# Mutating a nanobody against a plasmid stabilization protein

The target is a plasmid stabilization protein from Bacteroidota.

Target sequence: MAYKVVIEPDAQTDIDKAFEYYLSITDNAKVITNLYDDIEQAYNALKLNPFYQVRSKQYKALPLKHFPFLLFFEVLEKQRVVKILALFNTSQNPEKYP

Starting nanobody, numbered sequentially along the chain: QVQLQESGGGLVQAGGSLRLSCAASGSILHIYTMGWYRQAPGKEREFVATIARVFRENYADSVKGRFTISRDNAKNTVYLQMNSLKPEDTAVYYCAVEARLRGSSSGSKRYWGQGTQVTVSS

A model of the two together, with the target as the first chain:
């Protein structure tokens, strides 16, 4: 039986901010569609198999496929529920020049 | 601009079902949230249900378990399946969307439909 995936309010806010960021830097609808597709793929993956390696002692994380974000979640096994808790931006590549 | 085209309202007997639809069109770049609100005569407009682009649904307590919201992102359309209808569900039902339009310098705005009458008789 698949897991029920629930997006918590803070995670929904993070997701909305990610869309707002890309909407502010491009009118290209393909970029927006690709971000949605990455999130949908992550959501569906958690429905089938939420057993990913722990990134912290309390939370599990799943990277988006094409965008620099980690999706943090927790698994409530007795209820067979996955709570999506946050979406964090992982893009931290400061360009270092002499 | 945004146009909201609602359909599916009408008269139904208590215990019956109706399905509302609302299609959004216009120069839309992105629709964040779509939802339904209702207003009975002499009352303020109240929240019924919303659905975010990415799956999060919210319902008023009075409709939980009886109403189901869904959306088709390819068609920019939101649906409200209303089951086990009661006379107290009688109201004008309004579609609302939070959307960002192409070329807009400000972020998203909320746009409202004209409303569709739902009447539940006993």
């Amino acid at each position: 039986m698949a897991y029920k995936v629930v997006i918590e309010p803070d995670a929904q806010t993070d997701i909305d901010k990610a869309f707002e960021y890309y909407l502010s830097i491009t009118d290209n609808a393909k970029v927006i569609t690709n971000l949605y597709d990455d999130i949908e793929q992550a959501y569906n993956a958690l429905k089938l198999n939420p057993f990913y390696q722990v990134r912290s002692k309390q939370y599990k994380a799943l990277p988006l496929k094409h965008f620099p974000f980690l999706l943090f979640f927790e698994v409530l096994e007795k209820q067979r529920v996955v709570k999506i808790l946050a979406l964090f931006n992982t893009s931290q590549n400061p360009e270092k020049y002499p | 601009q945004v146009q909201l085209q609602e359909s599916g309202g009408g008269l139904v007997q208590a215990g019956g079902s109706l399905r509302l639809s609302c299609a959004a069109s216009g120069s839309i770049l992105h629709i964040y949230t779509m939802g339904w609100y209702r207003q009975a005569p002499g009352k303020e407009r109240e929240f019924v249900a919303t659905i975010a682009r990415v799956f999060r649904e919210n319902y008023a307590d009075s409709v939980k378990g009886r109403f189901t919201i869904s959306r088709d992102n390819a068609k920019n359309t939101v649906y409200l399946q209303m089951n086990s209808l009661k006379p107290e569900d009688t109201a004008v039902y309004y579609c609302a969307v939070e959307a960002r339009l192409r070329g807009s310098s400000s972020g998203s705005k909320r746009y409202w439909g004209q409303g569709t009458q739902v009447t539940v008789s006993s």

Every structure and every effect on binding described here comes from a prediction model, with no laboratory test behind it.

## His30Val

The binder is changed by His30Val, and the predicted result is weaker binding. His30, in the CDR1 loop, rests against Phe19 and Leu23 on a target helix. Valine is shorter and may not cover that patch as a flat ring does, but the model cannot place this variant reliably. The starting design remains the incumbent.

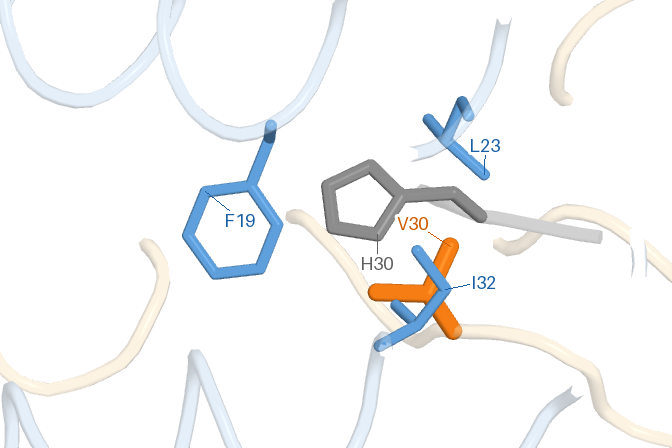
His30Val, with the old side chain in gray, the new one in orange, and target residues Phe19, Leu23 and Ile32 in blue. Each close-up shows one of several predicted models, with close polar atoms joined by dashes; the description keeps to bonds found in a majority of the models.

## Tyr32Ser

Judged against the incumbent, Tyr32Ser reduces predicted binding. The binder's Tyr32, also in CDR1, lies against the target's Leu23. Serine removes the ring, and the binding position becomes uncertain, so this design may depend on that contact. The mutation is dropped.

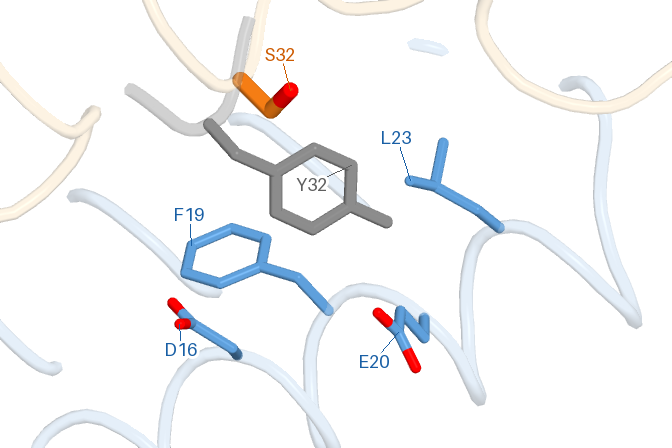
Tyr32Ser beside the target's Phe19, Glu20 and Leu23.

## Val54Gly

With Val54Gly, interaction with the target is expected to be disfavored. Val54, in CDR2, sits among the target's Ile7, Ile15, Phe19, Tyr36 and Ile39. Glycine would leave this hydrophobic pocket unfilled and loosen the loop, which could explain why no dependable complex emerges. Valine stays.

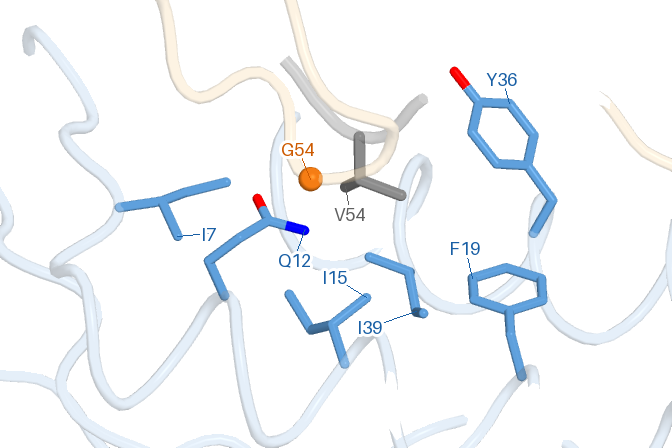
Val54Gly among the target's Ile7, Ile15, Phe19, Tyr36 and Ile39.

## Arg53Ser and Arg56Leu

Predicted affinity for the Arg53Ser and Arg56Leu design goes down. In CDR2, Arg53 leans on the target's Tyr36, while Arg56 touches Pro9 and Gln12 and hydrogen-bonds to the backbone of Ile7. The variant has no clear placement, and either substitution could be responsible. Neither is kept.

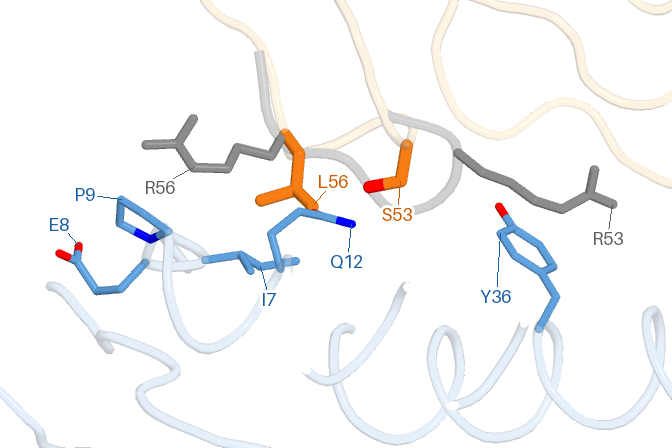
Arg53Ser and Arg56Leu laid onto the earlier design's pose, near target Ile7, Pro9, Gln12 and Tyr36.

## Tyr32Asn and Arg100Ile

Modeling suggests that with Tyr32Asn and Arg100Ile, the binder loses affinity. Both original residues touch the target's Leu23, with Arg100 reaching it from CDR3. Shortening both may uncover that leucine, though the modeled complex is too uncertain to tell. The incumbent stands.

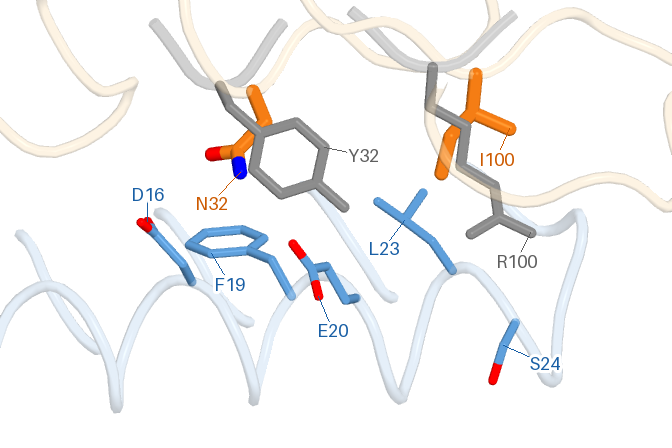
Tyr32Asn and Arg100Ile near the target's Phe19, Glu20 and Leu23.

## Phe55Tyr and Arg100Thr

The next design carries Phe55Tyr and Arg100Thr, and predicted binding suffers. Phe55, in CDR2, meets the target's Ile7, Glu40 and Tyr43. Tyrosine adds a hydroxyl that may be awkward to bury, while threonine may fall short of Leu23. The new pose is unreliable and the effects cannot be separated. Both are discarded.

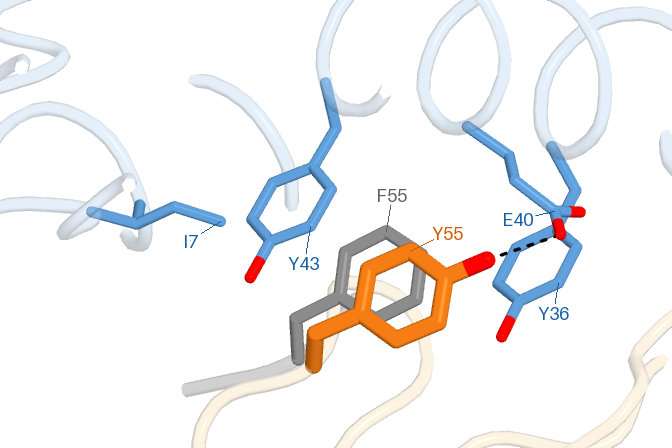
Phe55Tyr beside the target's Ile7, Glu40 and Tyr43.

## Arg56Leu

The computed effect of Arg56Leu alone is a reduction in binding, so this mutation does harm even without Arg53Ser. Leucine's side chain cannot donate a hydrogen bond, and the model finds no convincing fit. Arginine's link to the target's Ile7 backbone may be what is missing. Arg56 stays.

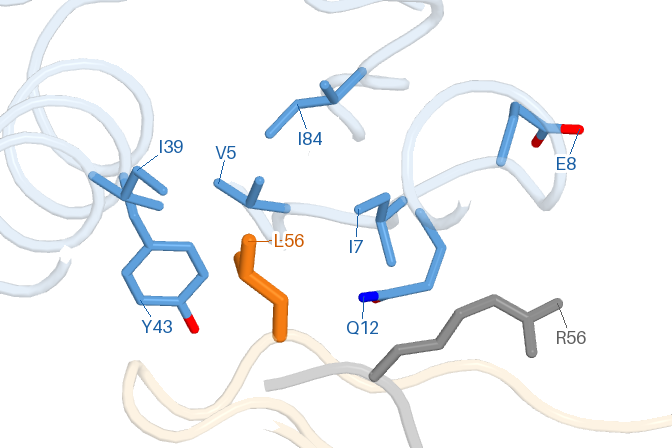
Arg56Leu near the target's Ile7, Glu8 and Gln12.

## Tyr32Asn

Under Tyr32Asn alone, the modeled interaction is disfavored. Like serine, asparagine puts a small polar group where a ring covered the target's Leu23, and the pose again becomes doubtful. This could account for the earlier paired result, leaving the effect of Arg100Ile unknown. The incumbent is unchanged.

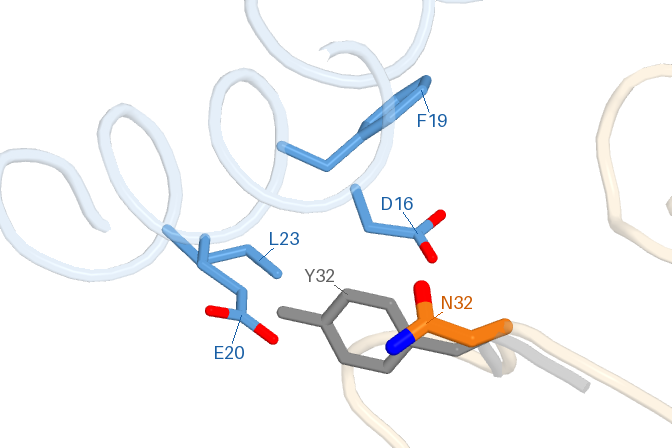
Tyr32Asn beside the target's Phe19, Glu20 and Leu23.

## Arg56Ser

Predicted affinity falls with Arg56Ser, and the binder has no well-defined position. Serine can form hydrogen bonds, but it is probably too short to stand in for arginine against the target's Ile7, Pro9 and Gln12. Taken with leucine, this suggests that the site needs both reach and polarity. Serine is set aside.

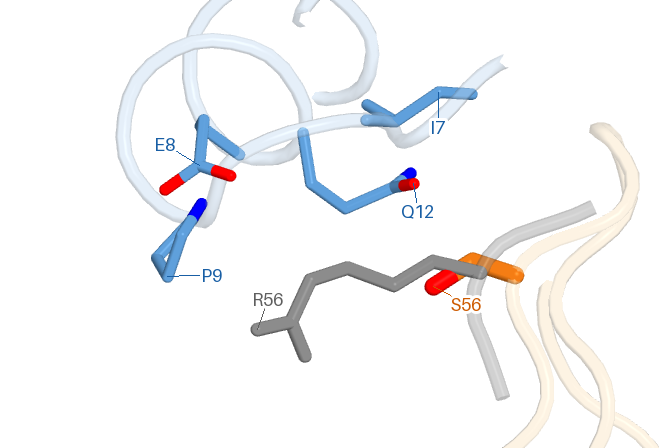
Arg56Ser near the target's Ile7, Pro9 and Gln12.

## Phe55Ile

Modeling suggests that Phe55Ile costs the binder affinity. Isoleucine is still hydrophobic, but it lacks the flat ring that phenylalanine presents to the target's Ile7 and Tyr43. Shape may therefore matter here, although there is no trustworthy pose to confirm it. Phe55 is retained.

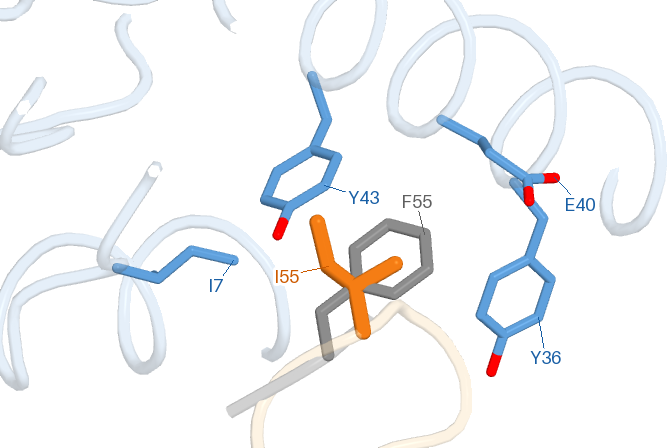
Phe55Ile among the target's Ile7, Tyr36, Glu40 and Tyr43.

## Arg53Tyr

The binder is changed by Arg53Tyr, and a large gain in predicted binding follows. Arginine lay against the target's Tyr36, whereas tyrosine engages both Tyr36 and Phe19. A neutral ring plausibly suits this aromatic patch better than a flexible, charged chain.

The gain comes even though His30 leaves Phe19, Arg100 leaves Leu23, and the framework residue Asn73 loses its hydrogen bond to Tyr36. This design becomes the incumbent.

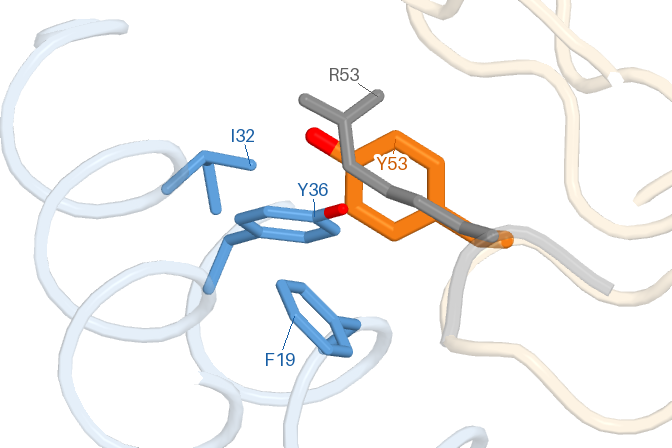
Arg53Tyr beside the target's Phe19, Ile32 and Tyr36.

## Ala52Ser

Against the new incumbent, Ala52Ser reduces predicted binding. Ala52, in CDR2, touches the target's Gln12, and serine turns that contact into a hydrogen bond. Tyr53 and Asn73 also gain hydrogen bonds, to the target's Asp16 and Tyr36 respectively, and His30 returns to Phe19.

However, Tyr53 slips off Tyr36, and Val54 loses both Phe19 and Tyr36. The added polar contacts apparently do not make up for the disturbed packing, and alanine stays.

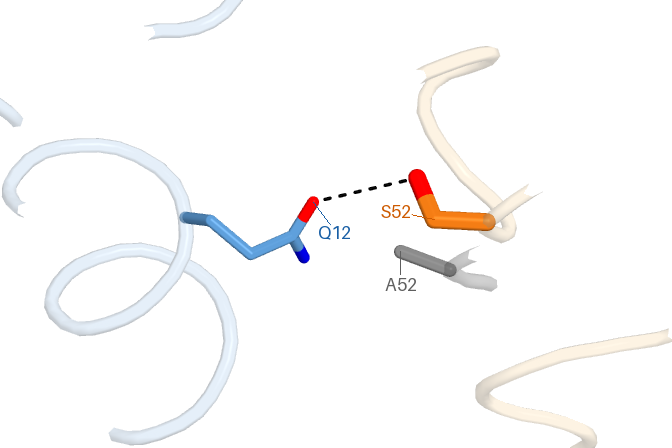
Ala52Ser beside the target's Gln12.

## Tyr53Phe

With Tyr53Phe, the interaction is expected to be less favorable. The ring still meets the target's Phe19 and Tyr36, but its neighbors shift: Val54 loses Ile15, and Phe55 trades Tyr36 and Glu40 for Ile39. The hydroxyl may help seat the loop, though the contacts show no direct role for it. Tyr53 is kept.

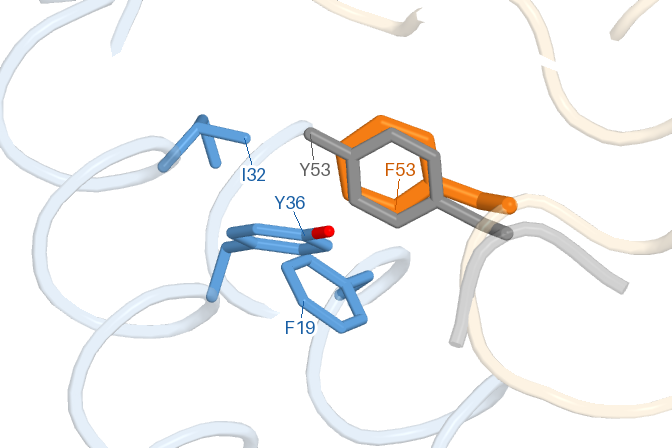
Tyr53Phe beside the target's Phe19, Ile32 and Tyr36.

## Val54Ile and Arg56His

Predicted affinity for the Val54Ile and Arg56His design goes up sharply. Ile54 keeps valine's contacts with the target's Tyr36 and Ile39 but gives up Ile15 and Phe19. His56 preserves the hydrogen bond to the Ile7 backbone and the packing against Ile7 and Gln12, while letting go of Pro9. Both new residues also hydrogen-bond to Gln12 through their own backbones.

Nearby, Tyr53 reaches the target's Ile32, Phe55 exchanges Tyr36 and Glu40 for Ile15 and Ile39, and Ala52 eases away from Gln12. The whole loop seems to settle into a better fit, though neither mutation can be credited alone. Both pass into the new incumbent.

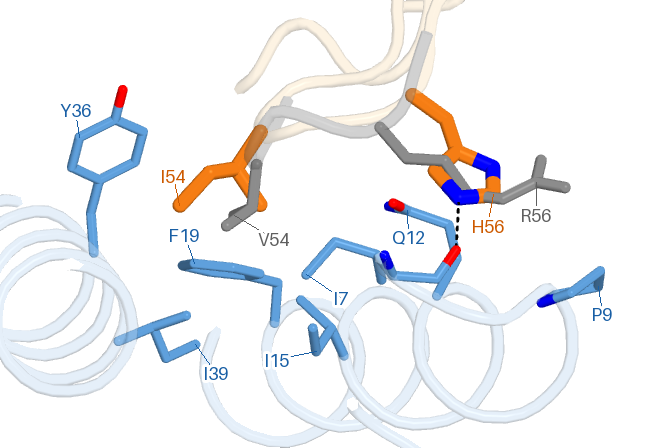
Val54Ile and Arg56His among the target's Ile7, Gln12, Ile15, Tyr36 and Ile39.

## Ala52Ile

Modeling suggests that with Ala52Ile, the binder loses a great deal of affinity. Ala52 now only grazes the target's Gln12, yet the isoleucine variant cannot be placed with confidence. A bulky, branched side chain may crowd the loop where it bonds to Gln12. As with serine, enlarging this residue does not pay, and alanine remains.

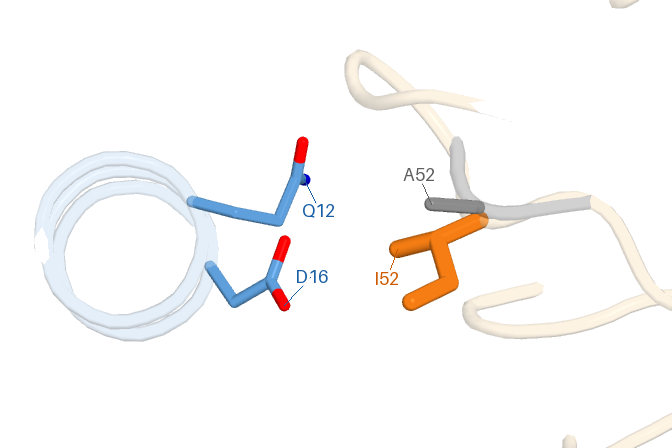
Ala52Ile laid onto the earlier design's pose, near target Gln12 and Asp16.

## Tyr32Ser with the revised CDR2

The incumbent is changed by Tyr32Ser, and predicted binding improves. By this point, the binder's Tyr32 packs against the target's Glu20 and Leu23 and hydrogen-bonds to Glu20. Serine makes no lasting contact with the target, but the binder's Leu29 now reaches Asp27, and Arg100 returns to Leu23.

The same mutation hurt the starting design. One reading is that the revised CDR2 now anchors the binder well enough to spare the ring, whose removal lets the other loops settle. Ser32 is carried forward.

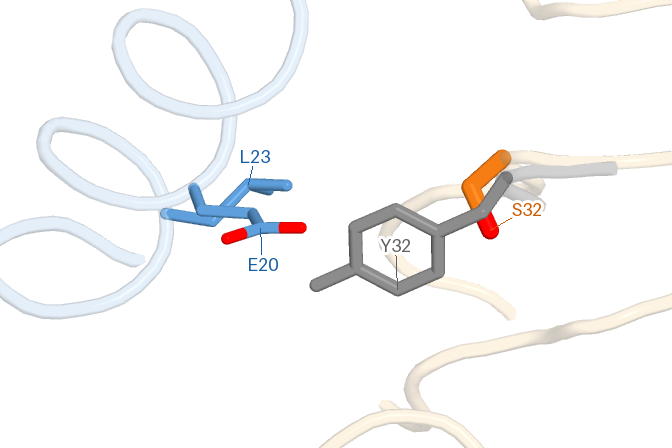
Tyr32Ser beside the target's Glu20 and Leu23.

## Phe55Arg

Judged against the incumbent, Phe55Arg greatly reduces predicted binding. Phe55 sits among the target's Ile7, Ile15, Ile39 and Tyr43. Arginine would bring a charge into this hydrophobic pocket, probably at a high cost, and the model gives it no reliable pose. Phenylalanine stays.

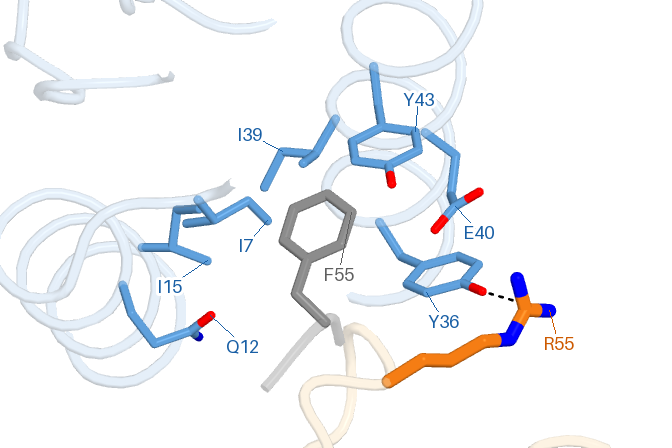
Phe55Arg among the target's Ile7, Ile15, Ile39 and Tyr43.

## His56Ile

Under His56Ile, the modeled interaction is strongly disfavored, and the binder's placement becomes uncertain. Histidine fits against the target's Ile7 and Gln12 and hydrogen-bonds to both. Isoleucine has no polar side-chain atoms, and its branching may also disturb the backbone link to Gln12. The result echoes leucine at this position, and His56 is kept.

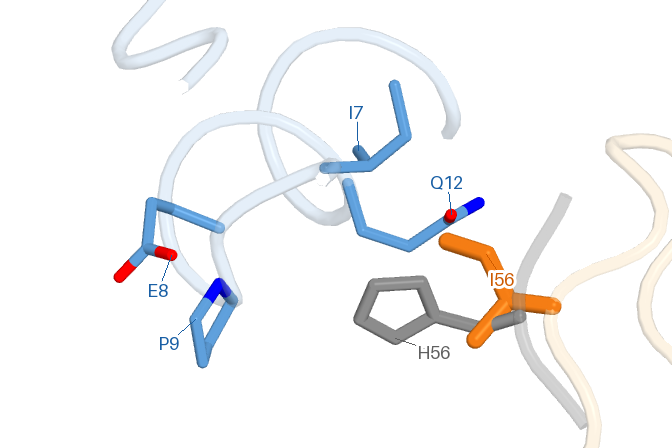
His56Ile laid onto the earlier design's pose, near target Ile7, Pro9 and Gln12.

## What this target wants from a binder

The best design carries Tyr32Ser, Arg53Tyr, Val54Ile and Arg56His. It is predicted to bind far better than the starting nanobody, and its interface is modeled with confidence.

Its sequence is: QVQLQESGGGLVQAGGSLRLSCAASGSILHISTMGWYRQAPGKEREFVATIAYIFHENYADSVKGRFTISRDNAKNTVYLQMNSLKPEDTAVYYCAVEARLRGSSSGSKRYWGQGTQVTVSS

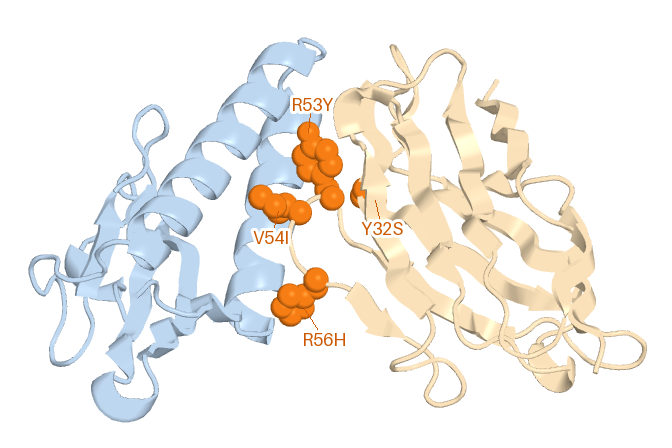
The whole final complex, with the target in pale blue, the binder in pale orange, and side chains that differ from the start as orange spheres.

The predictions favor an interface carried by binder positions 53 to 56 in CDR2. Position 53 does best with tyrosine, against the target's Phe19, Ile32 and Tyr36. Position 54 suits a branched hydrophobic residue facing Tyr36 and Ile39, and position 55 favors phenylalanine among Ile7, Ile15, Ile39 and Tyr43. Position 56 wants a sizable polar side chain beside Ile7 and Gln12. The best combination pairs His56 with Ile54, with both backbones bonded to Gln12.

At the edge, the binder's Leu29, His30 and Arg100 cover the target's Leu23, although Arg100 was never changed alone. Alanine is preferred at position 52, and serine helps at binder position 32 only with the revised CDR2 in place.

The predictions argue against valine at 30, larger residues at 52, glycine at 54, isoleucine or arginine at 55, and short or purely hydrophobic side chains at 56. They also caution against counting on a new hydrogen bond if it displaces the packing around the target's Phe19 and Tyr36.